# Building a Better Binder for a RelE Toxin, One Mutation at a Time

The binder covers a mostly greasy patch on its target, formed by helices and a nearby strand and edged by polar and charged residues. The target is the addiction module toxin RelE from Betaproteobacteria, or possibly one domain of it. The binder is a minibinder of 64 residues.

Target sequence: MPKRTAPSKAASTAAPPVAEARVFKTAWFARAARKRGITDPELCKAMKEVMEGKADPLGGGVWKKRLNDNMDRSIIAAKGEKNWIFMFLFMKKDRENIDKAEETHFKKLAGSYALLTPAAITALLKSSDFVEICHEEC

Starting design: GRPGETPAERRRRHRRLARRLNRVADENPGDPFAVMAVVVEAREGSDADDIASILHLMRRALER

Predicted starting complex, target first:
Amino acid sequence: MPKRTAPSKAASTAAPPVAEARVFKTAWFARAARKRGITDPELCKAMKEVMEGKADPLGGGVWKKRLNDNMDRSIIAAKGEKNWIFMFLFMKKDRENIDKAEETHFKKLAGSYALLTPAAITALLKSSDFVEICHEEC
Amino acid sequence: GRPGETPAERRRRHRRLARRLNRVADENPGDPFAVMAVVVEAREGSDADDIASILHLMRRALER
Repeated sequence: MPKRTAPSKAASTAAPPVAEARVFKTAWFARAARKRGITDPELCKAMKEVMEGKADPLGGGVWKKRLNDNMDRSIIAAKGEKNWIFMFLFMKKDRENIDKAEETHFKKLAGSYALLTPAAITALLKSSDFVEICHEEC
Repeated sequence: GRPGETPAERRRRHRRLARRLNRVADENPGDPFAVMAVVVEAREGSDADDIASILHLMRRALER
């Protein structure tokens, strides 16, 4: 019953990231982004750029990305093998950057995310601790 | 879970952790890093299911 259809068209409309990549927001990040009017399409564009290396690597699978249109917003993301998680959002007016202790905490947290199995991720989605976005690359 | 831990021991550990996370959050309003520090310590030695549970506790504390 499958095929649902032809490719939804407009093929190449979105730049093709790694086809198997899954992108998540933590619930805290989702609330913070919504408060600032940052949309899922904007986040997906930003994560694609992170996946292409167009962001600042902090090590340990952690990346900092300044959002395009407004250099006063930055996100912190974690990379696992196939999973990319938005962890933190900050505004330049509130802080210029994260400090070394904070960076260490993000690296350890990214390590925790890297240990999550598909079953554990399913549980986090069911509890709404994670929200999956950027689905259109199936 | 953790090696050698019974389900009852795991439940007690999670209850103590939840209380600690909530206390740290209350003592450090607006500072998610204090809560994160407790979480990264607490998950040491944990399997994936335990980590997922600890992350849920972290979210609850951060939403206070």

On the target, the greasy part includes Trp28, Phe88, Phe106, Leu109, Leu115, Leu116 and Leu124. Around it lie Glu102, His105, Lys108, Ser112 and, in a loop, Asp129. The binder meets this surface with its helices 2 and 3. Structures and effects alike are computed from modelled interfaces; no experiment has measured them.

Each design below starts from the current lead, the best design so far. Try to answer each problem before reading its solution.

## 1. Arg20 to Glu

Problem: This design carries the mutation Arg20 to Glu in helix 1 of the starting design. Would one anticipate it to bind the target less well than the current lead?

Solution: No; comparable binding is predicted, and the starting design stays the current lead. Arg20 has no steady contact with the target, and neither does Glu20. The mutation reverses the side chain's charge, but probably too far from the target to matter much.

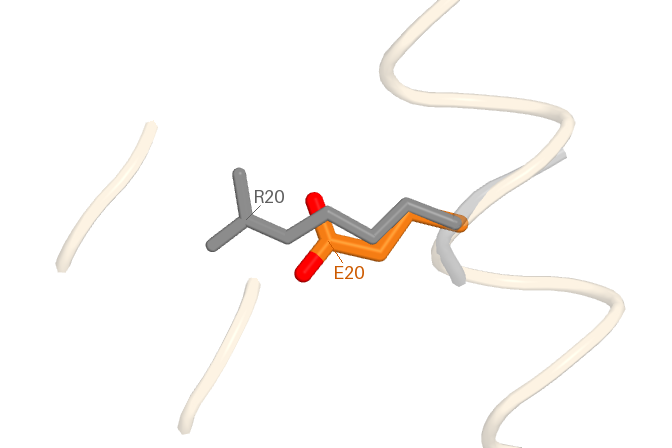
Close-up of Arg20 to Glu, with the old side chain in gray and the new one in orange; target residues are blue in these views, but none is close enough to be drawn here. Throughout, dashed lines are the polar contacts of just the one model drawn; the text follows the consensus of the predictions, so the two can differ.

## 2. Leu55 to Ser

Problem: Leu55, in helix 3, becomes Ser. Does this design bind the target more tightly than the current lead does?

Solution: No, it is predicted to bind far less tightly, so Leu55 stays. In the lead, Leu55 rests against the target's Tyr113, Leu116 and Leu124. Ser55 keeps only slight contact with Tyr113 and Leu124. Binder residues Phe33 and Arg43 pick up some new contacts, but Val40 loses Leu109 and Ala48 loses Leu116. Ser is small and polar, so it probably fills this greasy pocket poorly.

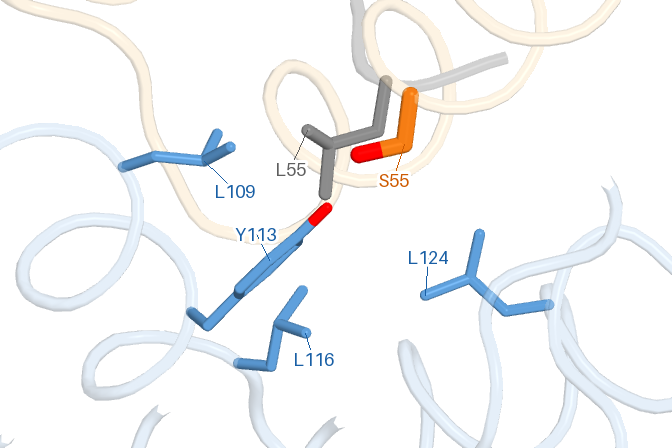
Close-up of Leu55 to Ser, with the target's Leu109, Tyr113, Leu116 and Leu124.

## 3. Phe33 to Tyr with Arg59 to Ile

Problem: Two mutations arrive together: Phe33 to Tyr in helix 2 and Arg59 to Ile in helix 3. Is binding to the target lower or higher afterwards?

Solution: Lower, by prediction, and neither mutation is kept. Phe33 touches the target's Phe88, Glu102 and Phe106. Tyr33 keeps Glu102 and gains a hydrogen bond to His105, but loses both aromatic partners. Arg59 makes a salt bridge with Asp129 and hydrogen bonds to the backbone of Ser127 and Ser128; Ile59 has only packing contacts, with Thr26, Asp129 and Phe130. Binder residue Glu63 forms a new salt bridge with the target's Arg31, which does not rescue the design. Losing the charge pairing at Asp129 may contribute, but the two mutations cannot be separated.

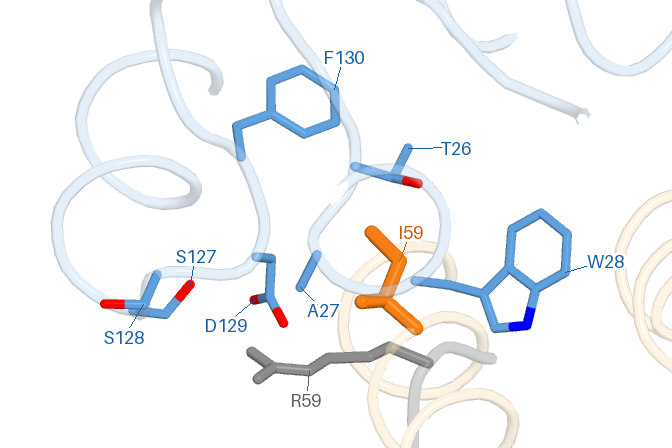
Close-up of Arg59 to Ile, with the target's Thr26, Ala27, Trp28, Ser127, Ser128, Asp129 and Phe130.

## 4. Ala18 to Arg

Problem: Ala18, in helix 1, becomes Arg. Is this mutation predicted to strengthen or weaken binding to the target?

Solution: It is predicted to strengthen it, and Arg18 is carried forward in the new current lead. Neither Ala18 nor Arg18 has a steady contact with the target. The one recorded change is elsewhere: the binder's Arg43 now also lies against the target's Ser112. That is thin evidence, and the contacts do not really explain the gain.

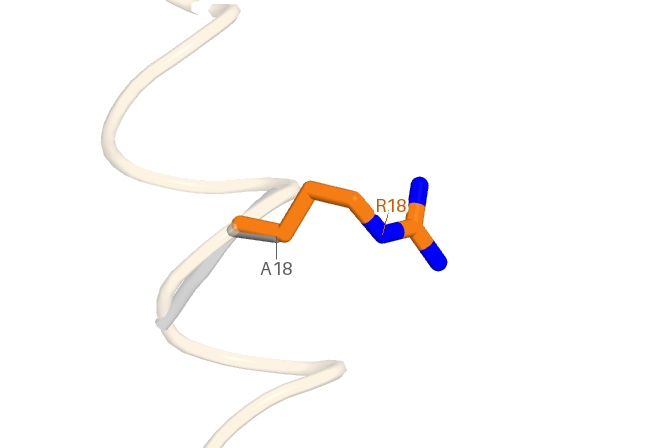
Close-up of Ala18 to Arg; no target residue is close enough to be drawn.

## 5. Leu62 to Arg

Problem: Leu62, near the end of helix 3, becomes Arg. Would one anticipate weaker binding than that of the current lead?

Solution: No, comparable binding is predicted, and the lead keeps Leu62. Leu62 sits against the target's Trp28, and so does Arg62. Val40 of the binder also gains contact with His105. Arg is charged at its tip, but the rest of its chain is long, flexible and greasy, which may be enough to cover the Trp ring.

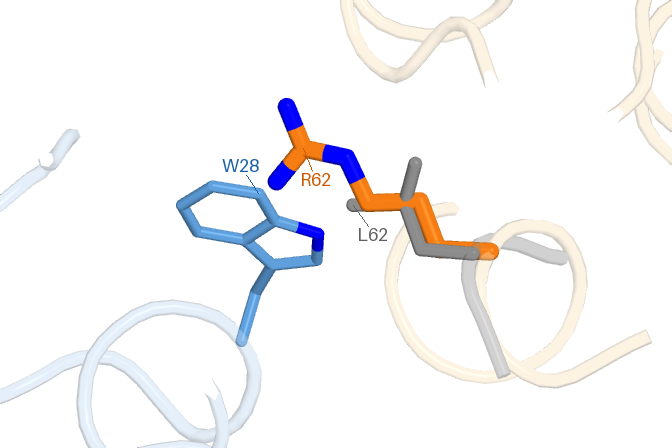
Close-up of Leu62 to Arg, with the target's Trp28.

## 6. Phe33 to Met with Met58 to Tyr

Problem: Phe33 in helix 2 becomes Met, and Met58 in helix 3 becomes Tyr. Does this design bind the target more tightly than the current lead?

Solution: Yes, more tightly by prediction, so Met33 and Tyr58 join Arg18 in the new current lead. Met33 keeps all three of Phe33's target partners: Phe88, Glu102 and Phe106. Met58 has only slight contact with Leu109 and Tyr113, and Tyr58 has no steady contact. Val40 gains His105. Met is greasy and flexible, so it plausibly suits the aromatic surroundings of position 33, but the pair shares the credit.

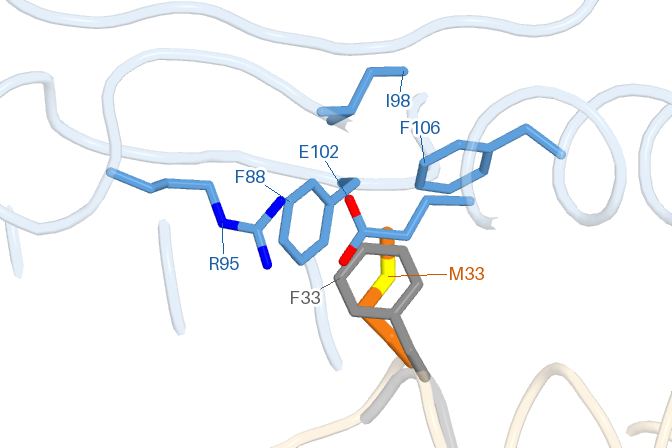
Close-up of Phe33 to Met, with the target's Phe88, Arg95, Ile98, Glu102 and Phe106.

## 7. Pro32 to Trp

Problem: Pro32, in helix 2, becomes Trp. Is binding to the target lower or higher after this mutation?

Solution: Lower, by prediction, and Pro32 stays. Pro32 touches the target's Trp28 and Phe88. Trp32 keeps both and adds Phe106, yet its neighbor Met33 loses Phe88. The likely trouble is bulk: the large ring gains contacts of its own while crowding a side chain that already fits.

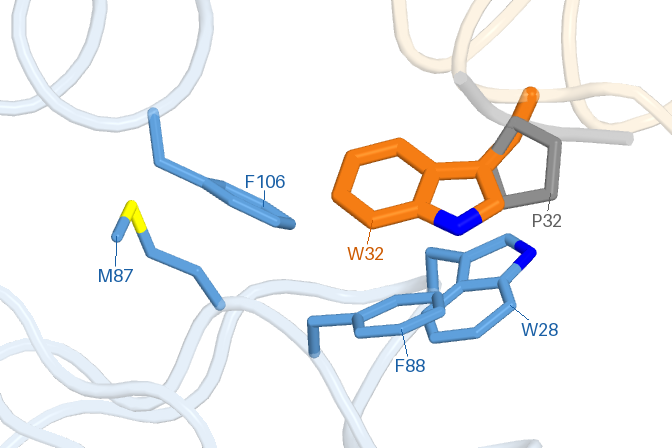
Close-up of Pro32 to Trp, with the target's Trp28, Met87, Phe88 and Phe106.

## 8. Ala48 to Tyr

Problem: Ala48, in helix 3, becomes Tyr. Is this predicted to strengthen or weaken binding to the target?

Solution: It is predicted to weaken it, and Ala48 remains in the lead. Ala48 lies against the target's Leu116 and Thr117. Tyr48 loses both and touches Leu115 instead. A new salt bridge between the binder's Glu44 and the target's Lys108 does not make up the difference. Tyr is probably too large for a place where a small side chain sits close to the target.

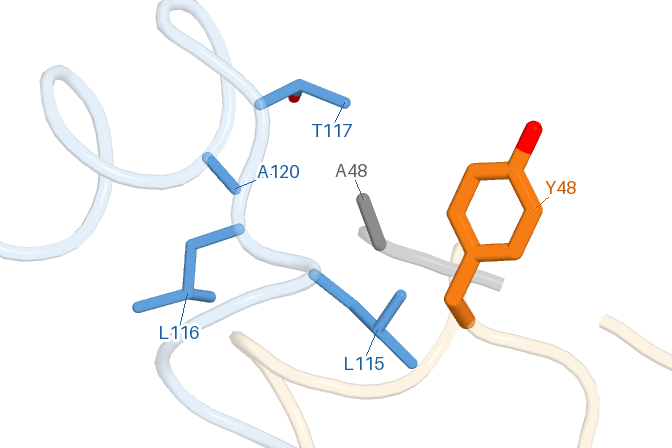
Close-up of Ala48 to Tyr, with the target's Leu115, Leu116, Thr117 and Ala120.

## 9. Val40 to Gly with Leu62 to Ala

Problem: Val40 in helix 2 becomes Gly, and Leu62 in helix 3 becomes Ala. Would one anticipate weaker binding than that of the current lead?

Solution: Yes, much weaker binding is predicted, and both original residues stay. Val40 touches the target's His105, Lys108 and Leu109; Gly40 keeps only a slight contact with Lys108. Leu62 covers Trp28, while Ala62 has no steady contact. Both mutations remove greasy bulk, which probably leaves the surface poorly covered at two places. How much each one costs is unknown.

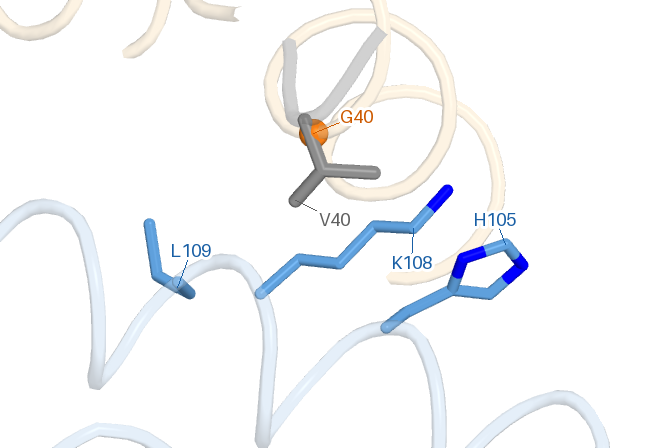
Close-up of Val40 to Gly, with the target's His105, Lys108 and Leu109.

## 10. Leu55 to Phe with Leu62 to Ile

Problem: Two helix 3 residues change: Leu55 to Phe and Leu62 to Ile. Does this design bind the target more tightly than the current lead?

Solution: No, less tightly by prediction, so neither mutation is kept. Phe55 holds on to Tyr113, Leu116 and Leu124 and adds Leu109. Ile62 still touches Trp28. The losses are at other binder residues: Pro32 loses Phe88, Arg43 loses its packing against Ser112, and Ile51 loses Leu116. The larger Phe ring may push neighbors out of place, but this pair alone cannot show which mutation does the harm.

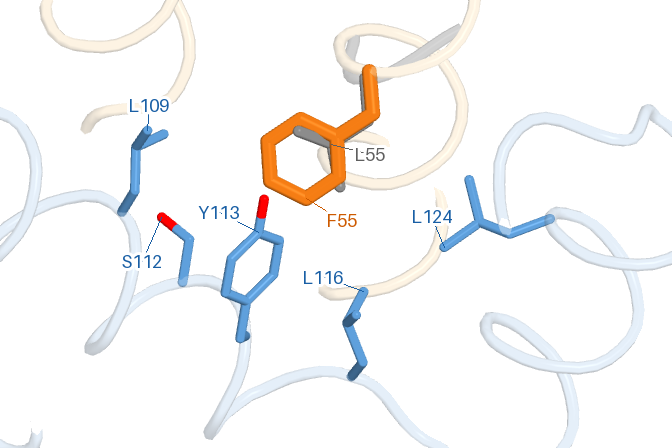
Close-up of Leu55 to Phe, with the target's Leu109, Ser112, Tyr113, Leu116 and Leu124.

## 11. Ile51 to Met

Problem: Ile51, in helix 3, becomes Met. Is binding to the target lower or higher afterwards?

Solution: Neither; predicted binding is essentially the same, and the lead keeps Ile51. Ile51 touches the target's Ser112, Leu115 and Leu116, and Met51 keeps all but Leu115. Val40, Arg43 and Leu55 each lose a contact as well. Met and Ile are both greasy and similar in size, which may be why the change is tolerated.

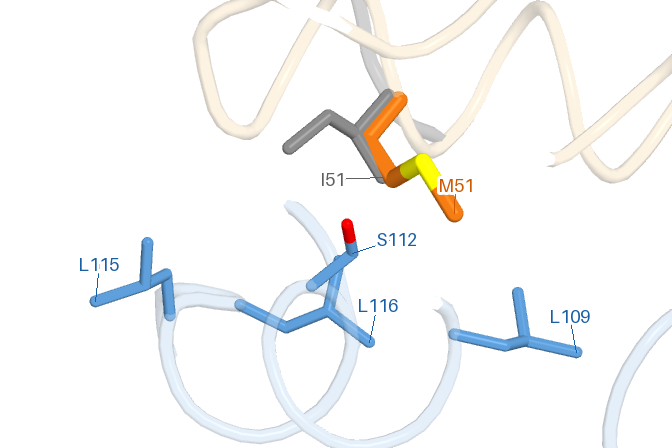
Close-up of Ile51 to Met, with the target's Leu109, Ser112, Leu115 and Leu116.

## 12. Ala37 to Tyr with His56 to Tyr

Problem: Ala37 in helix 2 and His56 in helix 3 both become Tyr. Is this predicted to strengthen or weaken binding to the target?

Solution: It is predicted to weaken it greatly, and both mutations are dropped. Ala37 has slight contact with His105, whereas Tyr37 presses on Glu102 and His105. His56 makes a hydrogen bond to Asp129; Tyr56 touches Asp129 without one. Ala48 also loses Leu116, and Arg59 loses a hydrogen bond to the backbone of Ser128. Added bulk may disturb the fit, though the two positions cannot be judged apart.

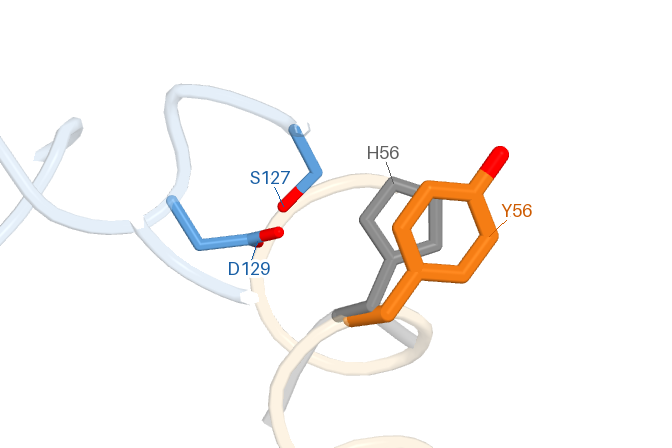
Close-up of His56 to Tyr, with the target's Ser127 and Asp129.

## 13. Leu62 to Ile

Problem: Leu62 to Ile now appears alone. Would one anticipate weaker binding than that of the current lead?

Solution: Yes, weaker binding is predicted, and Leu62 stays. Ile62 still touches Trp28, but Met36 loses His105, Val40 loses Leu109 and Arg43 loses its packing against Ser112. Ile is as greasy as Leu but branches closer to the backbone, so side-chain shape may matter here. Since this mutation is harmful alone, the earlier pairing with Phe55 says little against Phe itself.

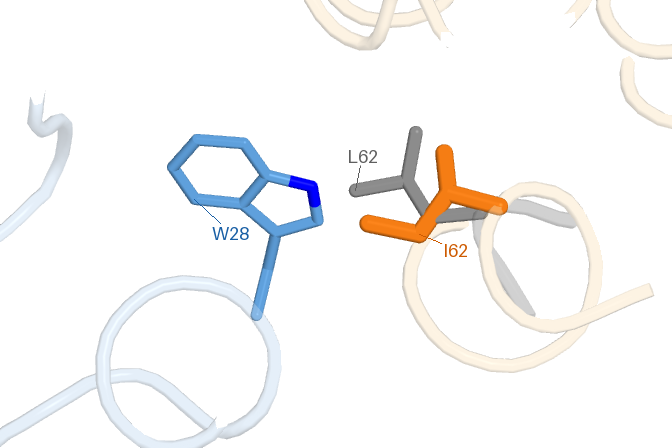
Close-up of Leu62 to Ile, with the target's Trp28.

## 14. Arg59 to Met

Problem: Arg59, in helix 3, becomes Met. Does this design bind the target more tightly than the current lead?

Solution: No, just as tightly by prediction, and the lead keeps Arg59. Met59 gives up the salt bridge with Asp129 and the hydrogen bonds to the backbone of Ser127 and Ser128. In return it touches Tyr113, Leu124 and Phe130 while staying near Asp129, and the binder's Arg60 forms its own salt bridge with Asp129. New greasy contacts probably offset the lost polar ones.

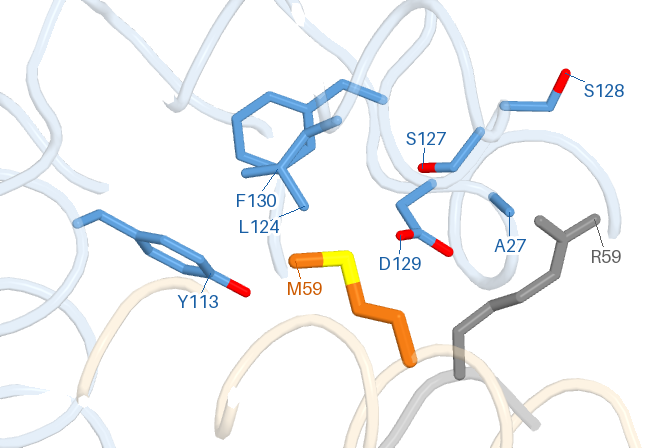
Close-up of Arg59 to Met, with the target's Ala27, Tyr113, Leu124, Ser127, Ser128, Asp129 and Phe130.

## 15. Leu62 to Tyr

Problem: Leu62 becomes Tyr. Is binding to the target lower or higher after this mutation?

Solution: Much lower, by prediction, so Leu62 stays again. Tyr62 still touches Trp28 and even adds a hydrogen bond to its backbone. Meanwhile Pro32 loses Phe88, Val40 loses Leu109 and Leu55 loses Leu116. A bulky, rigid ring may fit less easily here than flexible Arg or compact Leu.

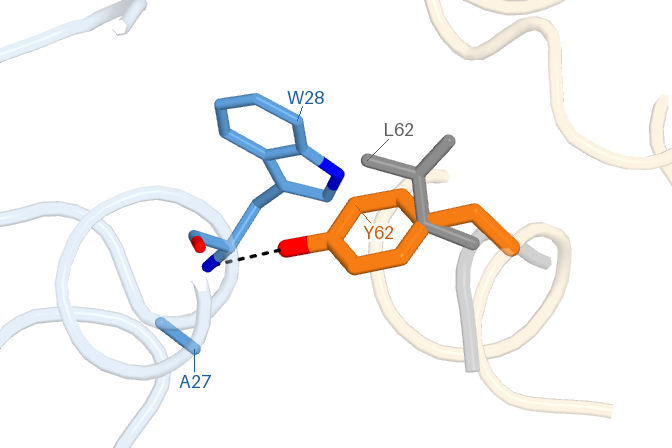
Close-up of Leu62 to Tyr, with the target's Ala27 and Trp28.

## 16. Arg43 to Leu

Problem: Arg43, in helix 2, becomes Leu. Is this predicted to strengthen or weaken binding to the target?

Solution: It is predicted to strengthen it, and Leu43 enters the new current lead. Arg43 makes hydrogen bonds to Ser112 and to the backbone of Lys108, and lies against both residues. Leu43 keeps only the packing against Ser112, and a few contacts of Pro32, Ala48 and Leu55 disappear too. The contact list alone would suggest a loss. One possible reason for the gain is that Arg and Lys108 are both positively charged, and Leu removes that repulsion.

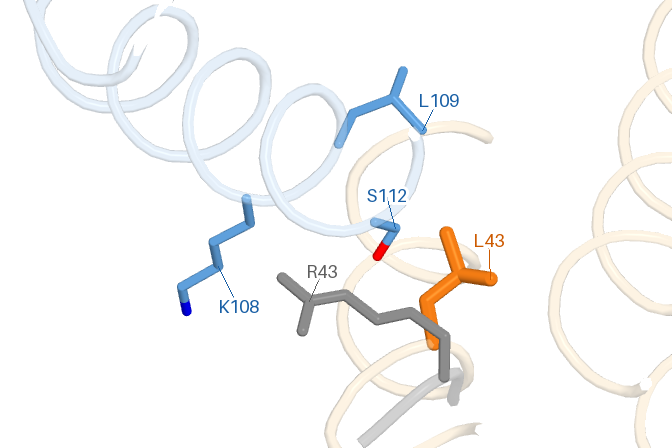
Close-up of Arg43 to Leu, with the target's Lys108, Leu109 and Ser112.

## 17. His56 to Arg

Problem: His56, in helix 3, becomes Arg. Would one anticipate weaker binding than that of the current lead?

Solution: No, comparable binding is predicted, and His56 stays. His56 has a hydrogen bond to Asp129, while Arg56 has only slight contact with Ser127 and Asp129. Ala52 also loses Ala120, and Arg59 loses a hydrogen bond to the backbone of Ser127. Attraction between Arg's positive charge and negative Asp129 may compensate.

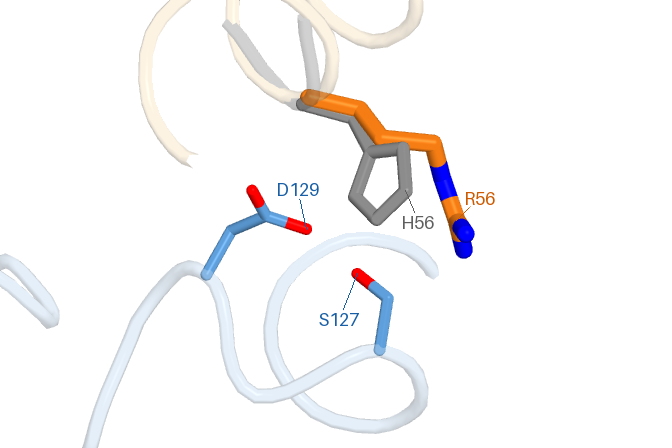
Close-up of His56 to Arg, with the target's Ser127 and Asp129.

## The best design

The best design carries Ala18 to Arg, Phe33 to Met, Arg43 to Leu and Met58 to Tyr. It is predicted to bind far better than the starting design.

Final sequence: GRPGETPAERRRRHRRLRRRLNRVADENPGDPMAVMAVVVEALEGSDADDIASILHLYRRALER

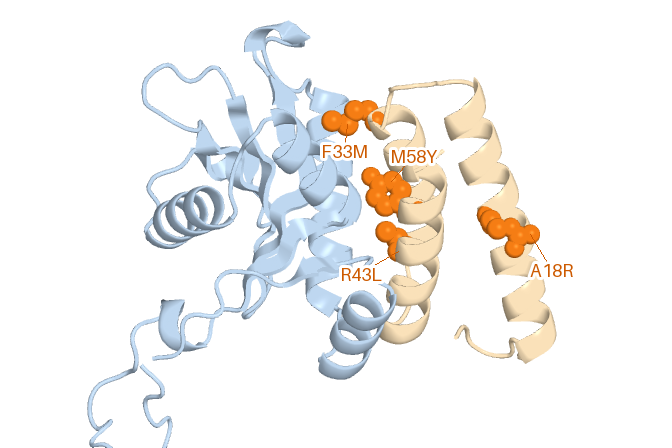
The whole final complex, with the target in pale blue, the binder in pale orange and the side chains that differ from the start as orange spheres.

## What this target wants from a binder

The predictions favor a greasy core of fitted side chains. Position 55 needs greasy bulk against Tyr113 and Leu124: Ser is very costly there, while Phe remains unresolved. Position 51 accepts Ile or Met. At position 33, Met keeps the contacts with Phe88 and Phe106, though its benefit is shared with Tyr58. Val40 spans His105 to Leu109, and trimming it is risky, though it was tested only alongside a change at Leu62.

Trp28 needs cover from position 62. Leu serves well and Arg did equally well in an earlier lead, but Ile and Tyr are predicted to hurt even though they still touch the Trp. Contact alone is therefore not enough.

Near Ser112 and Lys108, position 43 favors Leu over Arg. Around Asp129, polar or positive side chains suit position 56, with His and Arg about equal; position 59 accepts Arg or Met.

The predictions advise against large aromatics at positions 32 and 48, where Pro and Ala fit better. Arg18 helps without any contact that explains it, so it is a finding to keep, not a rule to generalize.